The binder covered a surface of helices, a short strand and adjoining loops on an MntA family adenylyltransferase, the antitoxin of a type VII toxin-antitoxin system from Clostridia. The helices offered a largely hydrophobic patch, while charged residues flanked the strand.

Target sequence: YMMNNTEIIKVIHDIFTRDDIDACYIFGSFLTSRFTEQSDIDIAIVGNIELEDRLYIEGILEEKLNRSIDLVNIEELPKNIQLQIVSRNKKIIFKENENTDRYLYELDTWYKEDYPFWLKLQREMGYEVQ

Starting antibody Fv: VH: QVQLVQSGAEVKKPGASVKVSCKASGYFFGVFYIHWVRQAPGQGLEWMGYILPFDGFTKYNEKFKGKATMTSDTSASTAYMELSSLRSDDTAVYYCARLPSPYDGEKAYWGQGTTVTVSS VL: DIVMTQSPSTLSASVGDRVTITCKASQSILDYLAWYQQKPGKAPKLLISDASTLQSGVPSRFSGSGSGTEFTLTISSLQPDDFATYFCQQEVSDPRTFGQGTKLEIK

Predicted complex (target, then binder):
């Protein structure tokens, strides 16, 4: 039995409905034409969960979804990647609270003040940026 | 404080078009959906669609496909909704809003509304 | 499309009354239902989200309950400021849909 995308989203939502997770984004190939039965599901969270809990959640999700799960704290990612994730807005959970307000304020500030210089630097080093 | 401030009232003749603006402040504009909702005189609320400003993704209620065009300008933190080929039954108040959902937060923020009157 | 049906369409009541407005969804929306108050010439004001979560600044005389397909908004002791039109809205499915409204009038 293979779950459709809506069933996958519901499983993720139910598991991430917890007090210590303030937001949950899906990123990577999920919900794109490149997503296959062999694809990982990439999940980024805003919250204060310890590594032990993160590994536990990955294990439950891998069992329920029958595929590899890559779960990260979003703030561990480079800022440009964080921007790509939040700007595509594949939220599964989003609580409007002090933590998410602060996180998005800081990312918005980086986008307004630093991203133009970051982008210029990437282009000067010969990288293509989308 | 999250605010959505819309452009002023418009009086148009049939066949014309109108572009309503919705300027956002107090949050990261590009990463939240902006919904458009209309309310004809004495009627209920009718969802027209939404835009995600950074992604440019739009979704329209089928009833308004071809009638409404939603766009945004992230540098101006402003969403737009254009109505084409106006008819008298397009007379309504048009709202921009952030609406609650399990996936987008539990709060709502509404613009003050823009009255569009279409009369000959 | 999920059809939201409110009852009654019009409700006449006096200050101090307890009033109940109901909203029925054509299919389960779990607890993902919002209640709005709207006064003439004004944008809707969110009172309750997620069926029962009272919004900041909304008086405690307002309460919401229900899950699945049937939901209620209750005003425990009606005040003069509460005479308005009330809408429910399902929070989860596109197209987003609203109930047709309940006009609460002074008796």
């Amino acid at each position: 039995y293979m779950m459709n995308n809506t069933e996958i989203i519901k499983v993720i939502h139910d598991i991430f409905t917890r007090d210590d997770i303030d937001a949950c984004y899906i990123f990577g190939s999920f919900l794109t034409s490149r997503f296959t039965e062999q694809s990982d599901i990439d999940i980024a969270i805003v919250g204060n969960i310890e590594l032990e809990d993160r590994l536990y959640i990955e294990g439950i999700l891998e069992e329920k979804l029958n595929r590899s799960i890559d779960l990260v704290n979003i703030e561990e990612l480079p800022k440009n990647i964080q921007l790509q994730i939040v700007s595509r807005n594949k939220k599964i959970i989003f609580k409007e609270n002090e933590n998410t307000d602060r996180y998005l304020y800081e990312l918005d500030t980086w986008y307004k003040e630093d991203y133009p210089f970051w982008l210029k630097l990437q282009r000067e080093m010969g990288y293509e940026v989308q | 404080q999250v605010q959505l401030v819309q452009s002023g009232a418009e009086v148009k003749k049939p066949g014309a078009s109108v572009k309503v603006s919705c300027k956002a402040s107090g949050y990261f504009f590009g990463v939240f959906y902006i919904h458009w909702v209309r309310q004809a005189p004495g009627q209920g609320l009718e969802w027209m669609g939404y835009i995600l400003p950074f992604d440019g993704f739009t979704k329209y209620n089928e009833k308004f496909k071809g009638k409404a065009t939603m766009t945004s300008d992230t540098s101006a933190s402003t969403a737009y909704m254009e109505l084409s080929s106006l008819r008298s039954d397009d007379t309504a108040v048009y709202y921009c809003a952030r609406l609650p959902s399990p996936y987008d937060g539990e709060k709502a923020y509404w613009g003050q509304g823009t009255t569009v009157t279409v009369s000959s | 499309d999920i059809v939201m049906t409110q009852s009654p369409s019009t409700l006449s009541a006096s200050v101090g009354d307890r009033v109940t407005i109901t909203c029925k969804a054509s299919q389960s929306i779990l607890d993902y239902l919002a209640w709005y108050q709207q006064k003439p010439g004004k944008a809707p004001k969110l009172l309750i989200s997620d069926a029962s979560t009272l919004q900041s600044g909304v008086p405690s005389r307002f309460s919401g309950s229900g899950s699945g397909t049937e939901f209620t908004l209750t005003i425990s002791s009606l005040q003069p400021d509460d005479f308005a039109t009330y809408f429910c809205q399902q929070e989860v499915s596109d197209p987003r849909t609203f109930g047709q409204g309940t006009k609460l009038e002074i008796k």

All structures here were modelled, and the effects on binding were computed from those models rather than measured. Numbering is sequential along each chain. Antibody residues are marked heavy or light, and the rest belong to the target.

At the start, heavy F28, V31 and F32 in CDR-H1 and heavy F54 in CDR-H2 covered the hydrophobic patch. CDR-H3 supplied salt bridges, from heavy R98 to target E96 and from heavy D104 to target K91.

## Step 1: heavy 32

Heavy F32->N sent computed binding far below that of the starting design. The phenylalanine had rested against target F94 and L104, spanning strand and helix. A small polar amide probably could not replace that packing, though the variant gave no reliable pose to inspect.

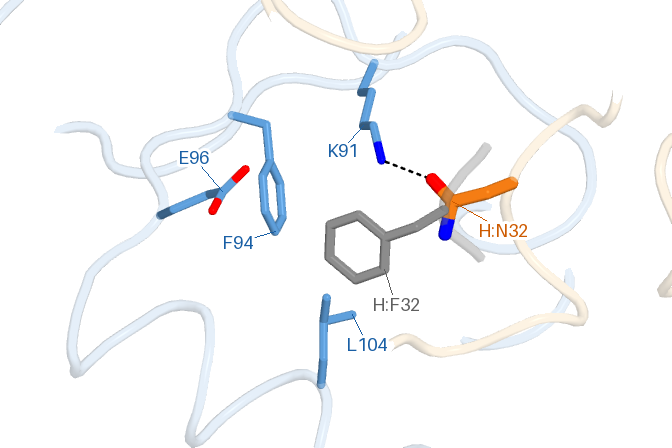
Heavy F32->N is shown with the old side chain in gray, the new one in orange, and target K91, F94, E96 and L104 in blue. In every panel, a dashed line is a polar contact in that particular model; the description keeps to bonds found in a majority of the models.

## Step 2: heavy 28

Heavy F28->I also ranked far lower than the start. The ring had lain among target L83, L104, L107, D108 and Y111. Isoleucine is hydrophobic too, so the site may need the reach and flat face of a ring, but this complex could not be modelled with confidence either.

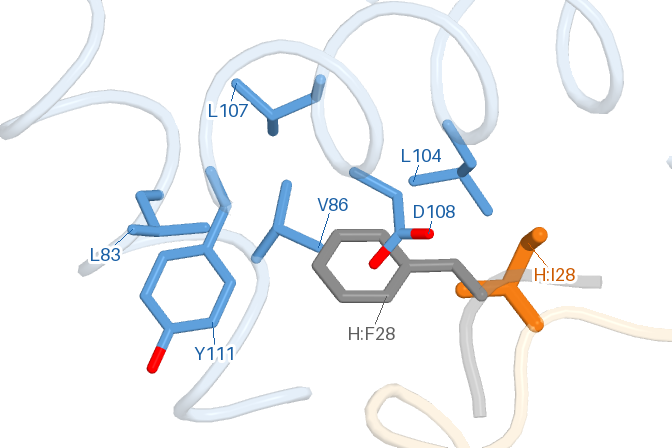
Heavy F28->I is shown among target L83, V86, L104, L107, D108 and Y111.

## Step 3: heavy 104

With heavy D104->S, computed binding went up, and the variant became the current lead. The aspartate's salt bridge to target K91 gave way to packing against I93 and a main-chain hydrogen bond with F94. Nearby, heavy E106 settled against target K91 and F94, and heavy Y103 gained a backbone hydrogen bond to target H13. The small, neutral serine plausibly let the loop lie along the target strand.

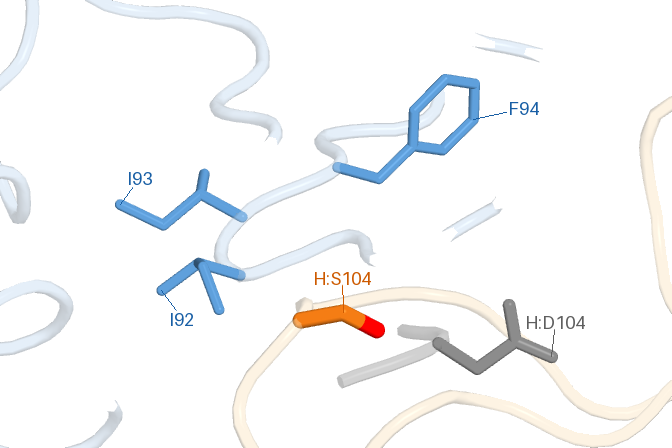
Heavy D104->S is shown beside target I92, I93 and F94, with the old binder laid onto the new pose.

## Step 4: heavy 30

Heavy G30->V ranked higher than the current lead and was carried forward. Glycine had made no consistent contact, whereas valine reached target Y111. Heavy F28 also regained the contact with target L104 seen at the start. A compact hydrophobic group against the tyrosine ring probably extended the buried patch.

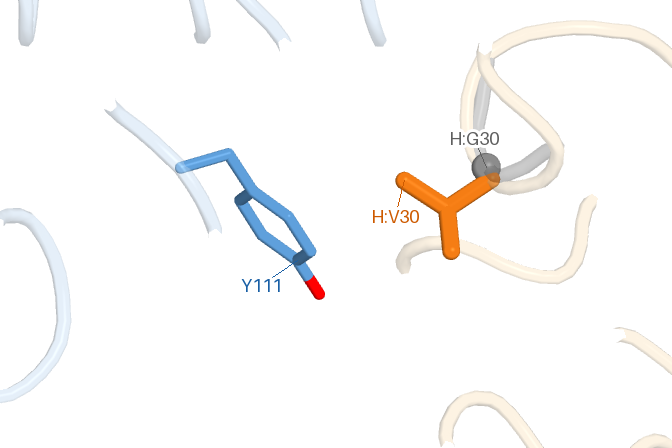
Heavy G30->V is shown next to target Y111.

## Step 5: heavy 106

Computed binding went down with heavy E106->D. The glutamate had lain against target K91 and F94 and formed a salt bridge with the lysine. Aspartate kept the bridge and the F94 contact, gave up packing on K91, and added a main-chain bond with F94 and contact with E96. Further contacts appeared elsewhere, including a hydrogen bond from heavy S101 to target K91, so the contacts did not readily explain the drop.

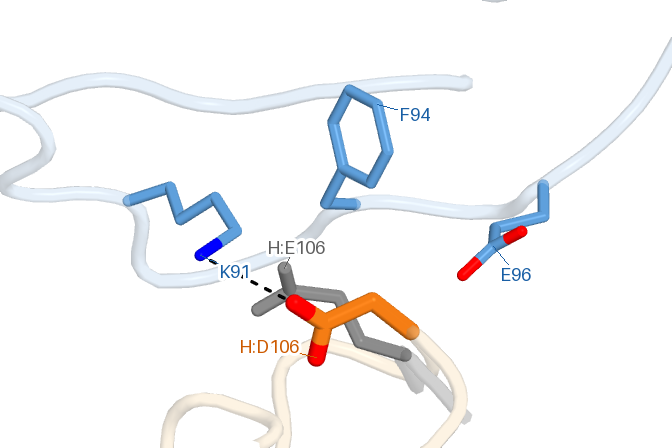
Heavy E106->D is shown with target K91, F94 and E96.

## Step 6: heavy 31

Heavy V31->Q ranked far below the current lead. Valine had fitted against target V86 and S87. Glutamine still touched V86 but stretched to L104 and hydrogen-bonded to its backbone. Meanwhile heavy F28 lost target L83, L107 and Y111 and picked up Y105. The longer polar side chain seems to have shifted the neighbouring ring out of its seat, a cost that new hydrogen bonds did not repay.

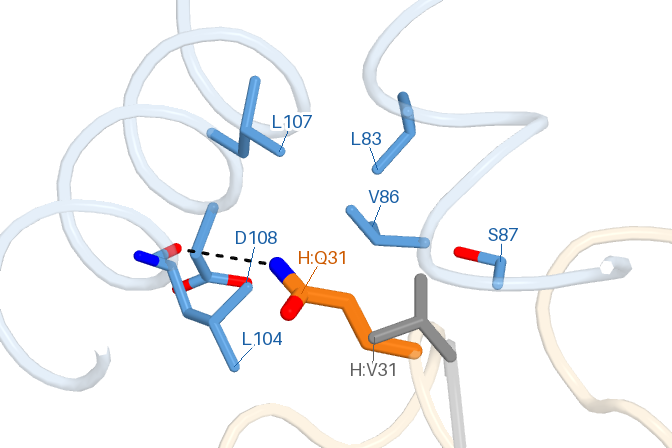
Heavy V31->Q is shown among target L83, V86, S87, L104, L107 and D108.

## Step 7: heavy 27

Heavy Y27->R lowered computed binding. Tyrosine had only grazed target D108, while arginine lay against D101, L104 and Y105 and formed a salt bridge with D101. However, heavy F28 lost target L104, heavy F32 lost target F94, and the bridge between heavy R98 and target E96 broke. Engaging the rim of the site apparently drew the antibody away from more valuable contacts.

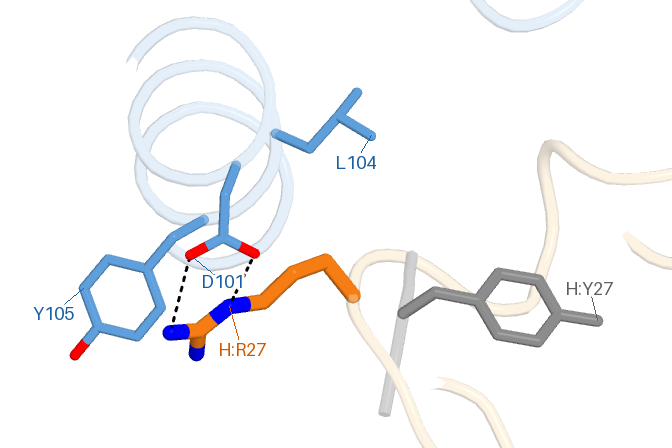
Heavy Y27->R is shown beside target D101, L104 and Y105.

## Step 8: heavy 98

The heavy R98->H variant ranked lower than the current lead. Arginine had paired with target E96, and histidine found no lasting partner on the target. Being shorter and mostly uncharged at neutral pH, it probably lacked both the reach and the charge for that salt bridge.

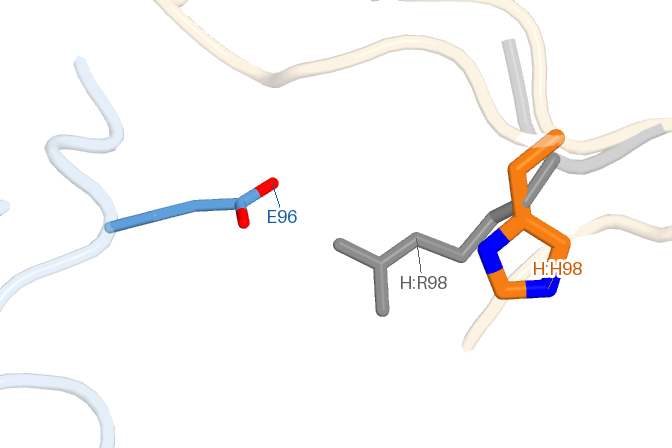
Heavy R98->H is shown with target E96.

## Step 9: heavy 30

Heavy V30->L brought computed binding down. Leucine touched target Y111 as valine had, but heavy F54 lost its own contact with that tyrosine. The larger side chain may have crowded the space around the ring, which would explain why valine outranked both glycine and leucine.

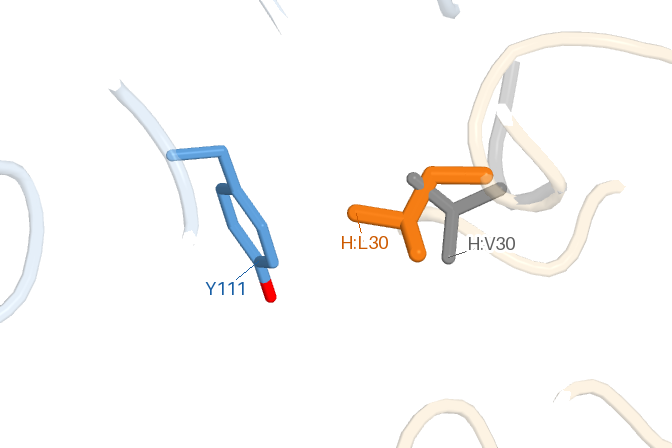
Heavy V30->L is shown next to target Y111.

## Step 10: heavy 32 and light 30

Together, heavy F32->H + light L30->D ranked lower. Where phenylalanine had packed against target F94 and L104, histidine merely brushed N89, K91 and L104. Light D30 kept the leucine's contact with target T6, and heavy S104 slipped off target I93. Poorer packing by a polar residue at heavy 32 would agree with step 1, but neither change was tested alone.

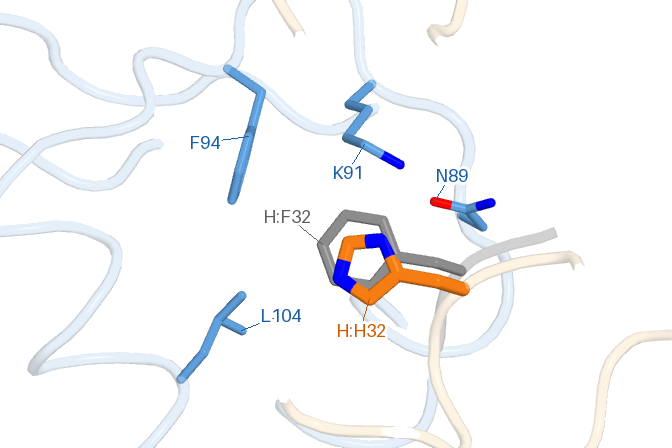
Heavy F32->H is shown with target N89, K91, F94 and L104.

## Step 11: heavy 28 and 54

Computed binding fell steeply with heavy F28->K + heavy F54->L. Both rings had touched target L83 and Y111, with the first also covering L104, L107 and D108, and the second S87. No trustworthy pose emerged for the variant. Placing a charge in a hydrophobic site while shrinking a nearby side chain was a likely cause, although the share of each change was unknown.

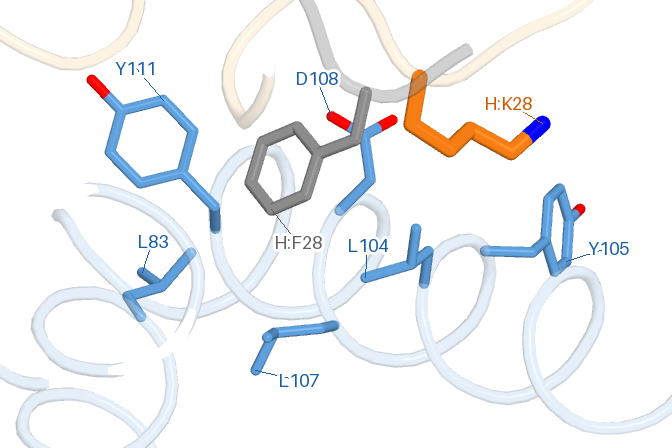
Heavy F28->K is shown among target L83, L104, Y105, L107, D108 and Y111.

## Step 12: heavy 57 and light 30

Heavy F57->D + light L30->Y ranked higher, and this variant became the current lead. Heavy 57 had no persistent contact before or after, and light Y30 lay against target T6 as leucine had. Elsewhere, heavy S101 gained a hydrogen bond to target K91 and heavy Y103 reached target I9, while heavy S104 lost target I93. The benefit may have come indirectly through CDR-H3, and it could not be assigned to either change.

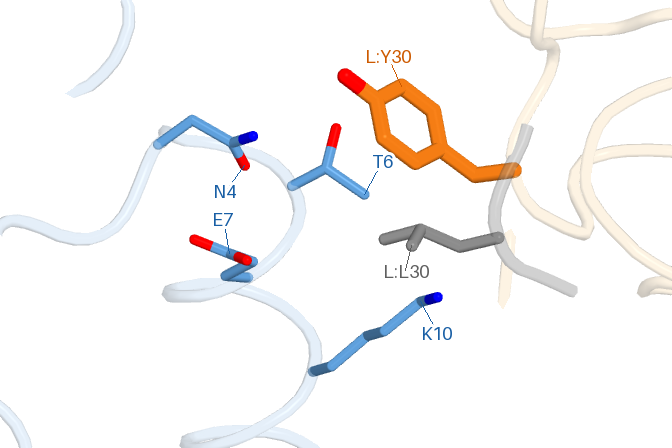
Light L30->Y is shown near target N4, T6, E7 and K10.

## Step 13: heavy 27 and 103

Heavy Y27->R + heavy Y103->V produced a large drop in computed binding. Heavy R27 again paired with target D101, with the same losses at heavy F28, F32 and R98 as in step 7. Heavy V103 kept its packing and backbone bond to target H13 but lacked the tyrosine's contacts with I9 and K10. Light Y30 gained a hydrogen bond to target N4. Since the arginine alone had cost less in an earlier lead, both changes probably contributed.

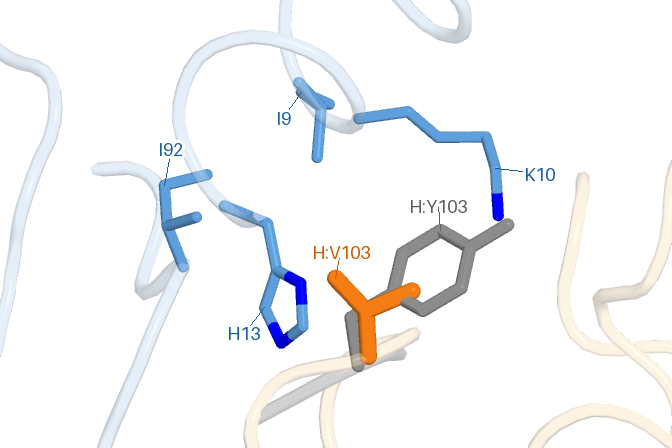
Heavy Y103->V is shown with target I9, K10, H13 and I92.

## Step 14: light 32

Light Y32->E left computed binding about level and was not kept. Packing against target T6 became a hydrogen bond to the same residue, while heavy Y103 lost its packing on target H13 and heavy S104 its main-chain bond with target I92. Threonine offers both a methyl and a hydroxyl group, which may be why either partner was tolerated.

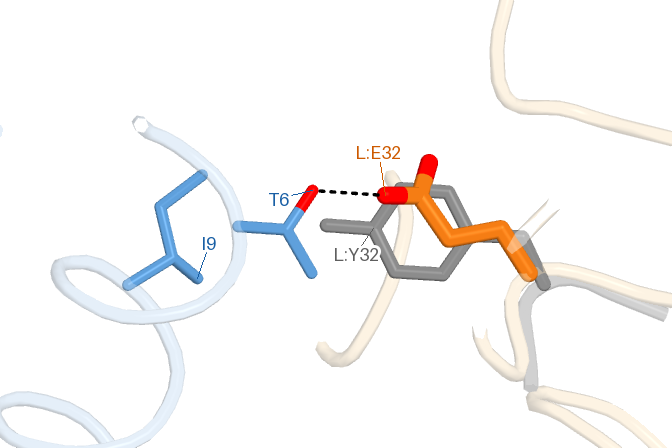
Light Y32->E is shown beside target T6 and I9.

## The final design

The best design was the lead from step 12, carrying heavy G30->V + heavy F57->D + heavy D104->S + light L30->Y. It ranked far higher than the start, and its interface was predicted with confidence.

Final sequence: VH: QVQLVQSGAEVKKPGASVKVSCKASGYFFVVFYIHWVRQAPGQGLEWMGYILPFDGDTKYNEKFKGKATMTSDTSASTAYMELSSLRSDDTAVYYCARLPSPYSGEKAYWGQGTTVTVSS VL: DIVMTQSPSTLSASVGDRVTITCKASQSIYDYLAWYQQKPGKAPKLLISDASTLQSGVPSRFSGSGSGTEFTLTISSLQPDDFATYFCQQEVSDPRTFGQGTKLEIK

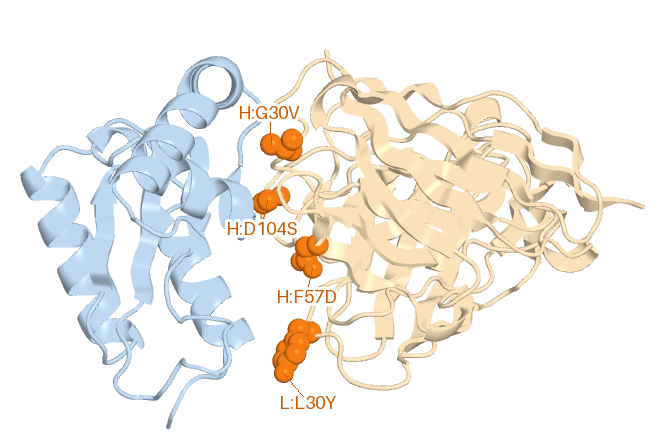
The whole final complex is shown with the target in pale blue, the binder in pale orange, and side chains that differ from the start as orange spheres.

On this target, the predictions favored aromatic cover for the hydrophobic patch: phenylalanine at heavy 28 among target L83, L104, L107 and Y111, and at heavy 32 between target F94 and L104. Heavy F54 shared that patch, though it was never changed alone. Beside these rings, compact valines at heavy 30 and 31 ranked above the longer side chains tried.

Along the strand, the predictions favored a small serine at heavy 104, with its main chain bonded to target I92 and F94. Long charged side chains flanked it, heavy R98 facing target E96 and heavy E106 facing target K91. On the N-terminal helix, tyrosines at heavy 103 and light 30 had support only from paired changes, and light 32 accepted either tyrosine or glutamate.

The predictions argued against smaller or polar replacements for the central rings, against shortening the salt-bridging side chains, and against new polar contacts made at the expense of the hydrophobic packing.